The target is a DUF1599 domain-containing protein from an archaeon: MIKIITDEMLELVDEFTNKMNHMLEEKFPKYKDSWRDTNIGDLRTKIGEQMKGITDIMMTGYEFDREKVKRKLIHIANYCLFTYNKMDE

The starting design is an 85-residue minibinder: SEKKEKNEEIKAALSAAISQYEGGEISAFDFEIRGLQLIGQAKRNSELPELEKRIKEFKGYLTVSQVIDLAKLVIKEIEEVDKKQ

Predicted complex (target, then binder):
């Protein structure tokens, strides 16, 4: 495979993916594979809710909590992952 | 009053941020952060019912254009609120 992306970008992807994995592991005891039964409309709604939550955090009037925003972005990424894999069904 | 003075600072800062963005002095991301923070300060400093009504209409993430629209609404509504006092 011809390398098209930088080592720095690969490290960013790895870090983000590790965050996704950690969240999936935290949620697994409760949810297991329940995403397989979640309809795509509900997943889209959950993505929207997280996006609005980011706006709300940024609009507090104080310096916003970047870690809370990052966690919401991981939620969105995992909802995208679920939606992406449901396209194979 | 202290509320009116803060509102004048917020209006000045919002107007400056819009001009800096439109003039290419700050990025869209930097404007979004500063703009939303200033809009939040306005919400905390005064009751702004038109702003609150407009915020409820959004169902997700706001575009830069929408943040600019909110900032302009804040500037106008602050002037109306402060004129009544």
């Amino acid at each position: 495979m011809i390398k098209i992306i930088t080592d720095e970008m690969l490290e960013l992807v790895d870090e983000f993916t590790n965050k996704m994995n950690h969240m999936l592991e935290e949620k697994f005891p409760k949810y297991k594979d329940s995403w397989r039964d979640t309809n795509i409309g509900d997943l889209r709604t959950k993505i929207g809710e997280q996006m609005k939550g980011i706006t709300d955090i940024m609009m507090t009037g104080y310096e916003f909590d970047r870690e809370k925003v990052k966690r919401k972005l991981i939620h969105i990424a995992n909802y995208c992952l679920f939606t992406y894999n449901k396209m194979d069904e | 009053s202290e509320k009116k003075e803060k509102n004048e600072e917020i209006k000045a800062a919002l107007s400056a941020a819009i001009s800096q963005y439109e003039g290419g002095e700050i990025s869209a991301f930097d404007f979004e952060i500063r703009g939303l923070q200033l809009i939040g300060q306005a919400k905390r400093n005064s009751e702004l019912p038109e702003l609150e009504k407009r915020i409820k209409e959004f169902k997700g993430y706001l575009t830069v254009s929408q943040v600019i629209d909110l900032a302009k609404l804040v500037i106008k509504e602050i002037e109306e609120v402060d004129k009544k006092q």

The site on the target runs along a helix bearing Met51, Lys52, Ile54, Thr55, Met58 and Met59, then into a loop holding Thr60, Gly61, Tyr62 and Phe64. The binder meets it mainly with its second helix and the loop after its third. Every structure and outcome here comes from computation, and none from a lab measurement. Each design is compared with the parent sequence, meaning the best design up to that point.

## Design 1: I39Y + Y61F

The binder bearing I39Y + Y61F is predicted to engage the target far less tightly than the parent sequence does. In the parent, binder Ile39 rests on target Met59 and binder Tyr61 on target Met51. The variant cannot be placed reliably. Phenylalanine only removes a hydroxyl, whereas tyrosine at 39 adds a bulky ring that may crowd the methionine.

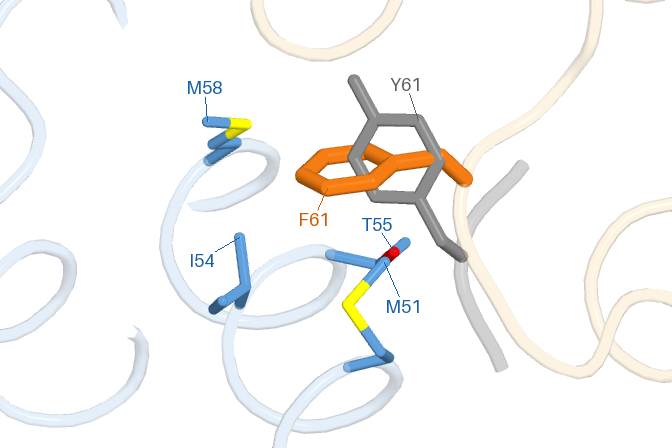
Y61F beside target Met51, Ile54, Thr55 and Met58, with the old side chain gray, the new one orange and target residues blue. Dashes in these pictures mark polar contacts in a single prediction; only those that persist from model to model count as bonds in the text.

## Design 2: R44N + Y61F

With R44N + Y61F, predicted affinity rises. Binder Arg44 lies against target Tyr62 and hydrogen-bonds to it, while the shorter Asn44 bonds to the backbone of target Thr60. Binder Phe61 keeps target Met51 and adds Ile54, a nonpolar pair suited to a ring without a hydroxyl. Either change could be responsible, and both are carried forward. This also makes I39Y the likelier problem in design 1.

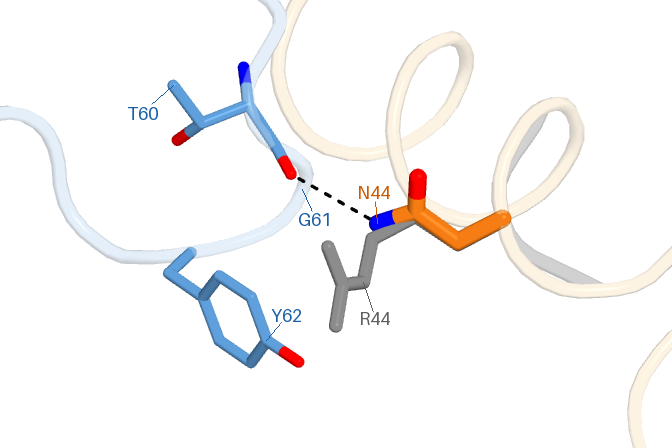
R44N with target Thr60, Gly61 and Tyr62.

## Design 3: F58Q + G60V

The predicted effect of F58Q + G60V on binding is severely detrimental. Binder Phe58 only grazes target Lys52, but the backbone of binder Gly60 hydrogen-bonds to target Thr55. No dependable binding mode emerges. Glycine permits close approach and loop conformations that branched valine resists, which could explain the loss, though F58Q may contribute.

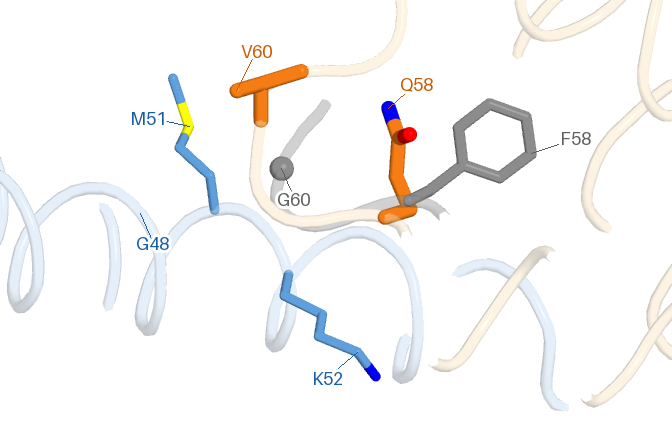
G60V and F58Q near target Gly48, Met51 and Lys52.

## Design 4: I39Q + L62I

The binder with I39Q + L62I falls far short of the parent sequence in predicted affinity. Binder Ile39 and Leu62 sit against target Met59 and Thr55 respectively, and the variant's position is uncertain. Glutamine brings a polar amide to a nonpolar contact, while isoleucine moves the branch point toward the backbone. Either could spoil the fit.

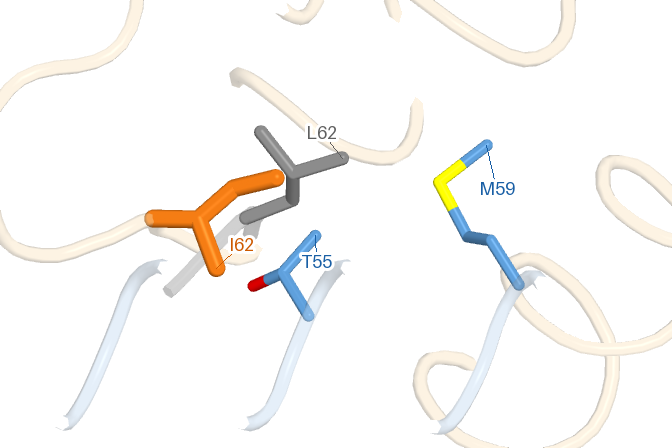
L62I next to target Thr55 and Met59.

## Design 5: E32L + Q41L

The binder bearing E32L + Q41L is expected to hold the target less tightly than the parent sequence does. Binder Glu32 brushes target Met58, but Leu32 finds no lasting partner. Binder Leu41 only skims target Gly61, where Gln41 sits snugly, and binder Gln37 loses its own contact with that glycine. The exposed backbone there may suit an amide better than a hydrocarbon.

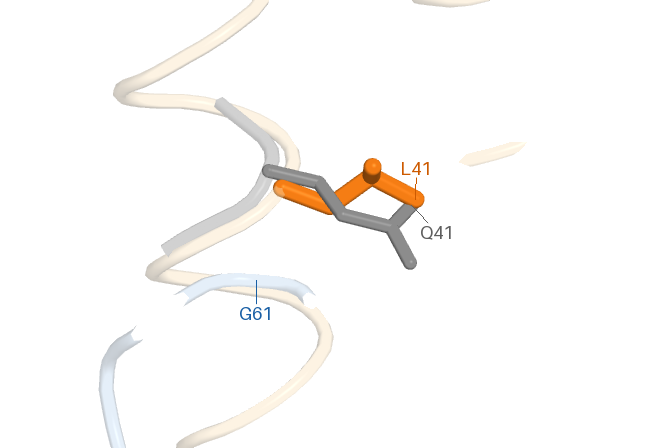
Q41L beside target Gly61.

## Design 6: L36N + F61R

When L36N + F61R is introduced, computed affinity falls sharply. In the parent, binder Leu36 covers target Met58, and binder Phe61 covers target Met51 and Ile54. The variant has no trustworthy placement, plausibly because a short amide and a charged side chain replace two hydrophobic contacts at once.

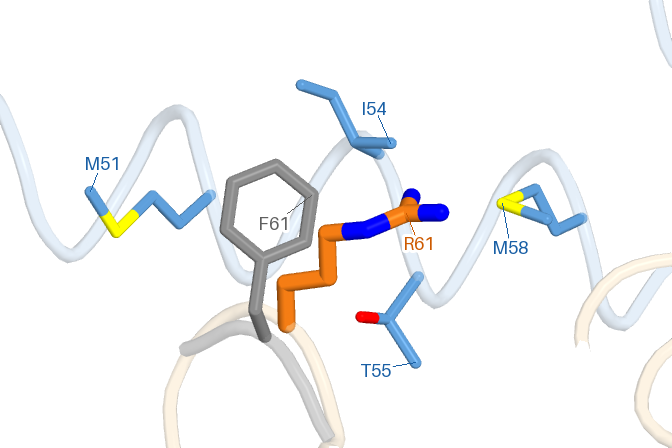
F61R laid onto the parent's pose, with target Met51, Ile54, Thr55 and Met58.

## Design 7: Q37M + G60I

The effect of Q37M + G60I on modelled binding is strongly unfavorable. Binder Gln37 lies against target Gly61 and Tyr62, and methionine lacks its polar end. Isoleucine, like valine earlier, puts a branched side chain where binder Gly60 bonds to target Thr55. Again the complex is unresolved, casting suspicion on position 60, although neither glycine substitution is tested alone.

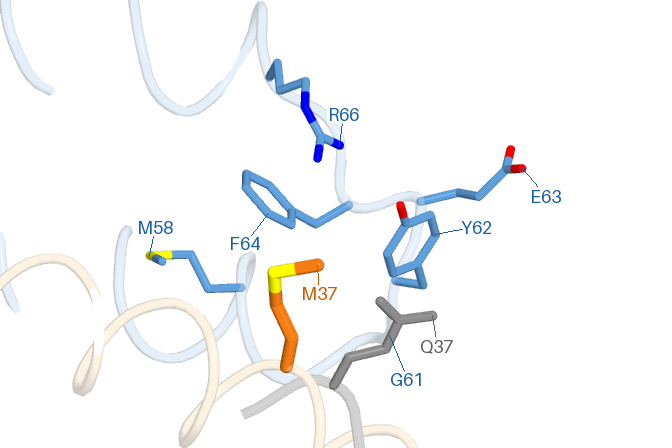
Q37M among target Met58, Gly61, Tyr62, Glu63, Phe64 and Arg66.

## Design 8: E32A + Q41N

The binder with E32A + Q41N is predicted to underperform the parent sequence by a wide margin, and it cannot be positioned with confidence. Binder Asn41 keeps the amide of Gln41 but may be too short to reach target Gly61. Alanine at 32 trims a side chain that only just meets target Met58. These modest contacts do not explain so large a loss.

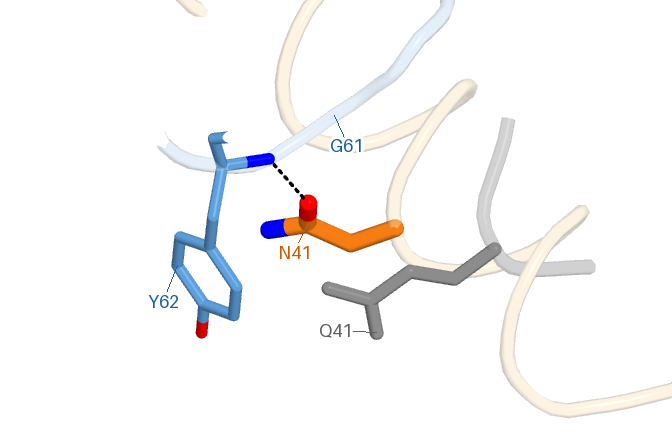
Q41N near target Gly61 and Tyr62.

## Design 9: L36Q + K59N

The binder bearing L36Q + K59N is predicted to engage the target about as tightly as the parent sequence does. Binder Gln36 retains leucine's contact with target Met58 and adds Met59, so a longer polar side chain can fit here. Binder Asn59 settles on target Met51, whereas Lys59 only grazes target Gly48 and Lys52.

Binder Gly60 gains a backbone-to-backbone hydrogen bond with target Met51, and binder Phe61 reaches target Val69, but binder Leu62 leaves target Thr55. Gains and losses apparently cancel, and the parent stays.

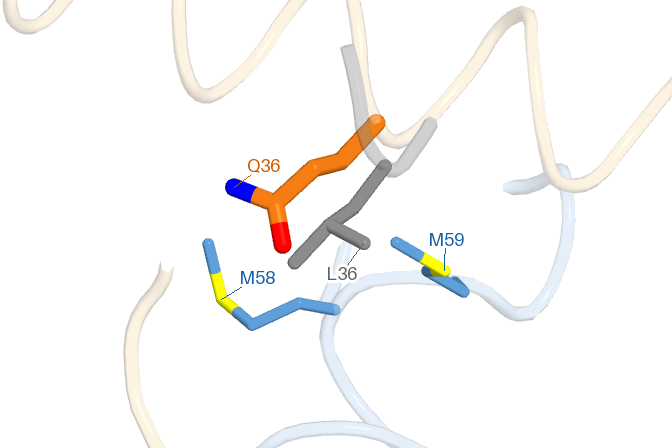
L36Q with target Met58 and Met59.

## Design 10: I33L + F58N + L70I

Through I33L + F58N + L70I, the binder's expected affinity increases. Binder Leu33 keeps target Phe64 but gives up isoleucine's contact with target Met58, which binder Glu32 now leans on. Binder Asn58 lightly touches target Thr55 as well as Lys52, polar neighbors that may suit it better than phenylalanine. Binder position 70 has no persistent target contact before or after. Credit cannot be divided, and all three mutations join the parent sequence.

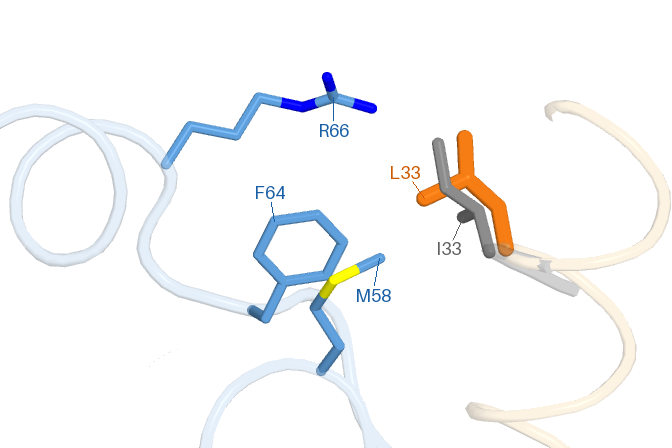
I33L beside target Met58, Phe64 and Arg66.

## Design 11: E32I + N58S

The computed effect of E32I + N58S on binding is highly detrimental. Binder Ser58 turns asparagine's light contacts into a hydrogen bond with target Lys52, but binder Ile32 loses glutamate's hold on target Met58. A new hydrogen bond is thus no guarantee of improvement. All three replacements of Glu32 accompany losses, suggesting a role beyond its visible contact.

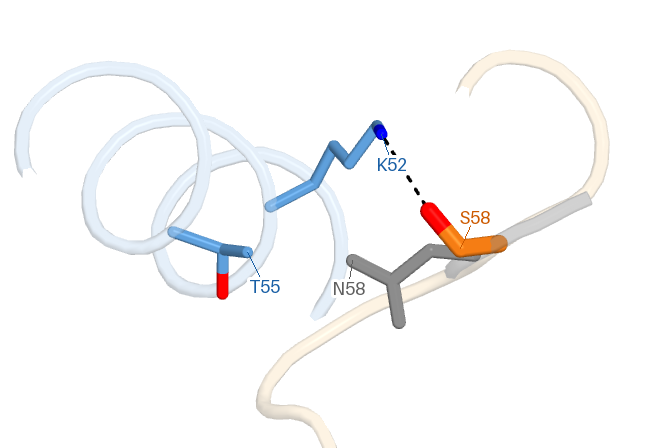
N58S with target Lys52 and Thr55.

## Design 12: Q41M + L62F

The binder with Q41M + L62F trails the parent sequence in predicted affinity. Binder Met41 preserves the contact with target Gly61, though without an amide. Binder Phe62 keeps leucine's partner, target Thr55, and extends to target Met59, while binder Ile39 loses that methionine. The larger ring may simply displace a useful neighbor.

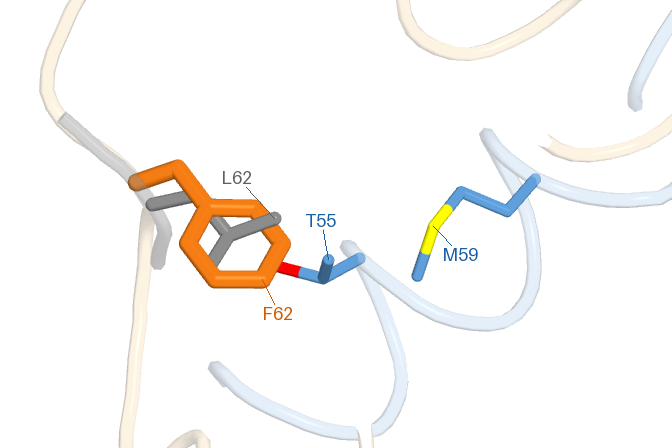
L62F against target Thr55 and Met59.

## Design 13: F29W + Q37N

The binder bearing F29W + Q37N is predicted to grip the target more tightly than the parent sequence does. Binder Phe29 makes no sustained contact, but the larger Trp29 reaches target Met58, as binder Glu32 lets go of it. An indole is a good partner for methionine's polarizable sulfur.

Binder Asn37 stays on target Gly61 and adds a hydrogen bond to the backbone of target Tyr62, probably because its shorter side chain positions the amide well. The backbone of binder Ile55 also bonds to target Lys52. Both mutations are kept, with their separate contributions unknown.

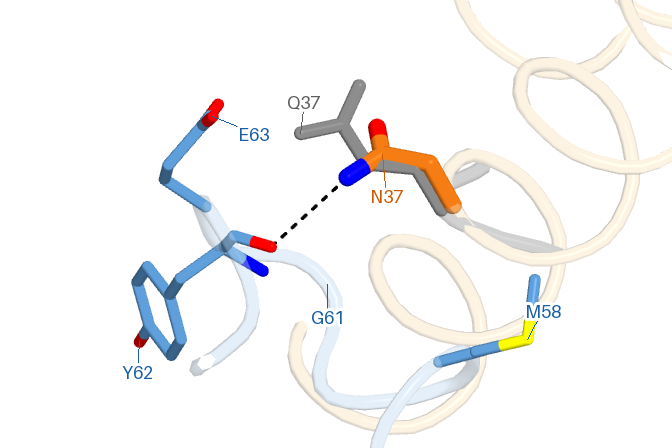
Q37N near target Met58, Gly61, Tyr62 and Glu63.

## Design 14: G40S + L62A

With G40S + L62A in place, modelled affinity drops steeply, and no reliable complex emerges. Binder Gly40 sits just within reach of target Met59, Thr60 and Gly61, where even serine might be crowded. Alanine removes most of the side chain that binder Leu62 rests on target Thr55.

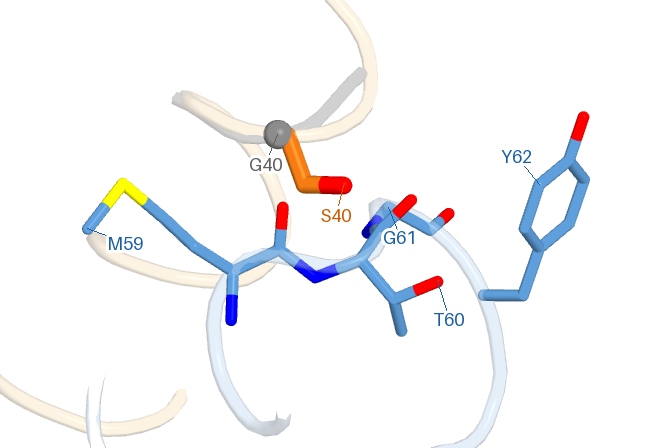
G40S laid onto the parent's pose, with target Met59, Thr60, Gly61 and Tyr62.

## Design 15: L33R + N58Q + F61Y

The predicted effect of L33R + N58Q + F61Y on binding is very unfavorable, and the binder's placement is uncertain. Arginine puts a charge where binder Leu33 meets target Phe64. Glutamine lengthens binder Asn58 beside target Lys52 and Thr55, and tyrosine restores a hydroxyl near target Met51 and Ile54. The starting design accommodates that tyrosine, so the other two mutations are more suspect.

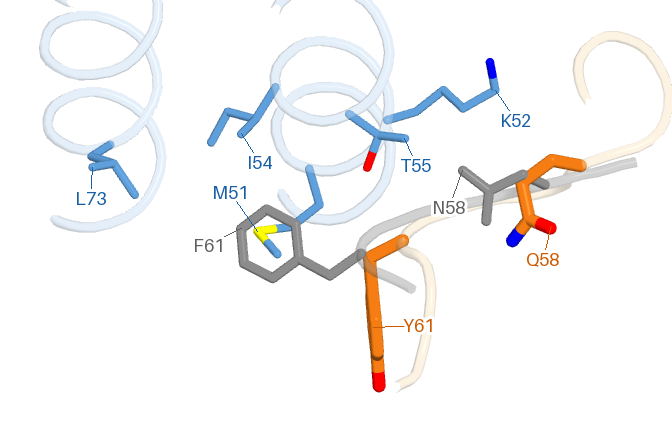
F61Y and N58Q with target Met51, Lys52, Ile54, Thr55 and Leu73.

## Design 16: N37Q + K59R + F61L

The binder with N37Q + K59R + F61L is expected to underperform the parent sequence. Binder Gln37 touches target Gly61 and Tyr62 but lacks asparagine's backbone hydrogen bond. Binder Arg59, like lysine, only skims target Gly48 and Lys52. Binder Leu61 retains target Met51 and Ile54 with a smaller side chain. The missing bond is the clearest change, though reduced nonpolar coverage may also matter.

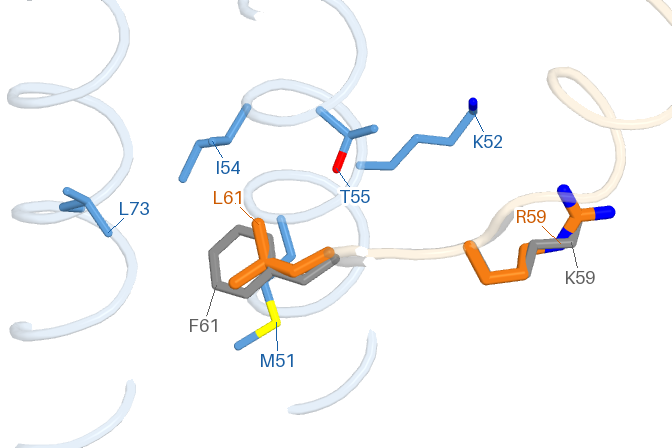
F61L and K59R with target Met51, Lys52, Ile54, Thr55 and Leu73.

## What the target wants

Design 13 is the best overall, with a confidently modelled interface and far stronger predicted binding than the starting design. It carries F29W + I33L + Q37N + R44N + F58N + Y61F + L70I.

Its sequence is: SEKKEKNEEIKAALSAAISQYEGGEISAWDFELRGLNLIGQAKNNSELPELEKRIKENKGFLTVSQVIDIAKLVIKEIEEVDKKQ

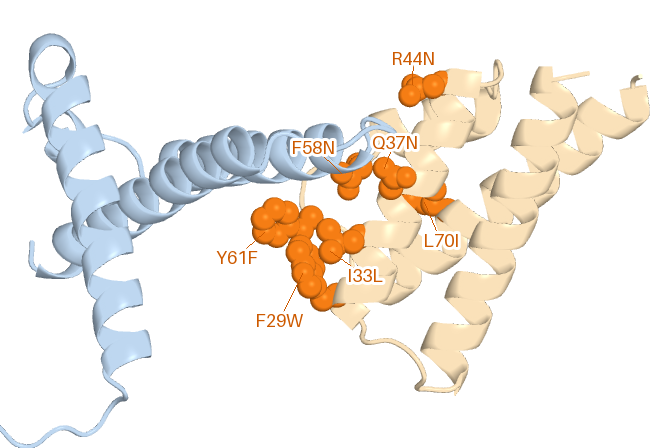
The final complex, with the target pale blue, the binder pale orange and side chains that differ from the start as orange spheres.

The predictions favor well-fitted hydrophobic side chains over the target's nonpolar surface. Binder Trp29 and Leu36 cover target Met58, while binder Leu36, Ile39 and Ile55 surround target Met59. Binder Leu33 meets target Phe64, binder Phe61 spans target Met51 and Ile54, and binder Leu62 rests on target Thr55.

Along the target's loop, they favor amides. Binder Asn37 and Asn44 hydrogen-bond to the backbone of target Tyr62 and Thr60 respectively, and binder Gln41 lies against target Gly61. Glycine appears to suit the close approaches at binder positions 40 and 60, the latter bonding to target Thr55.

Because mutations come in combinations, the cautions are inferences. On the binder, the predictions discourage replacing Glu32, Ile39, Gln41, Leu62 or either of those glycines, putting arginine at 33 or 61, and using glutamine or serine at 58.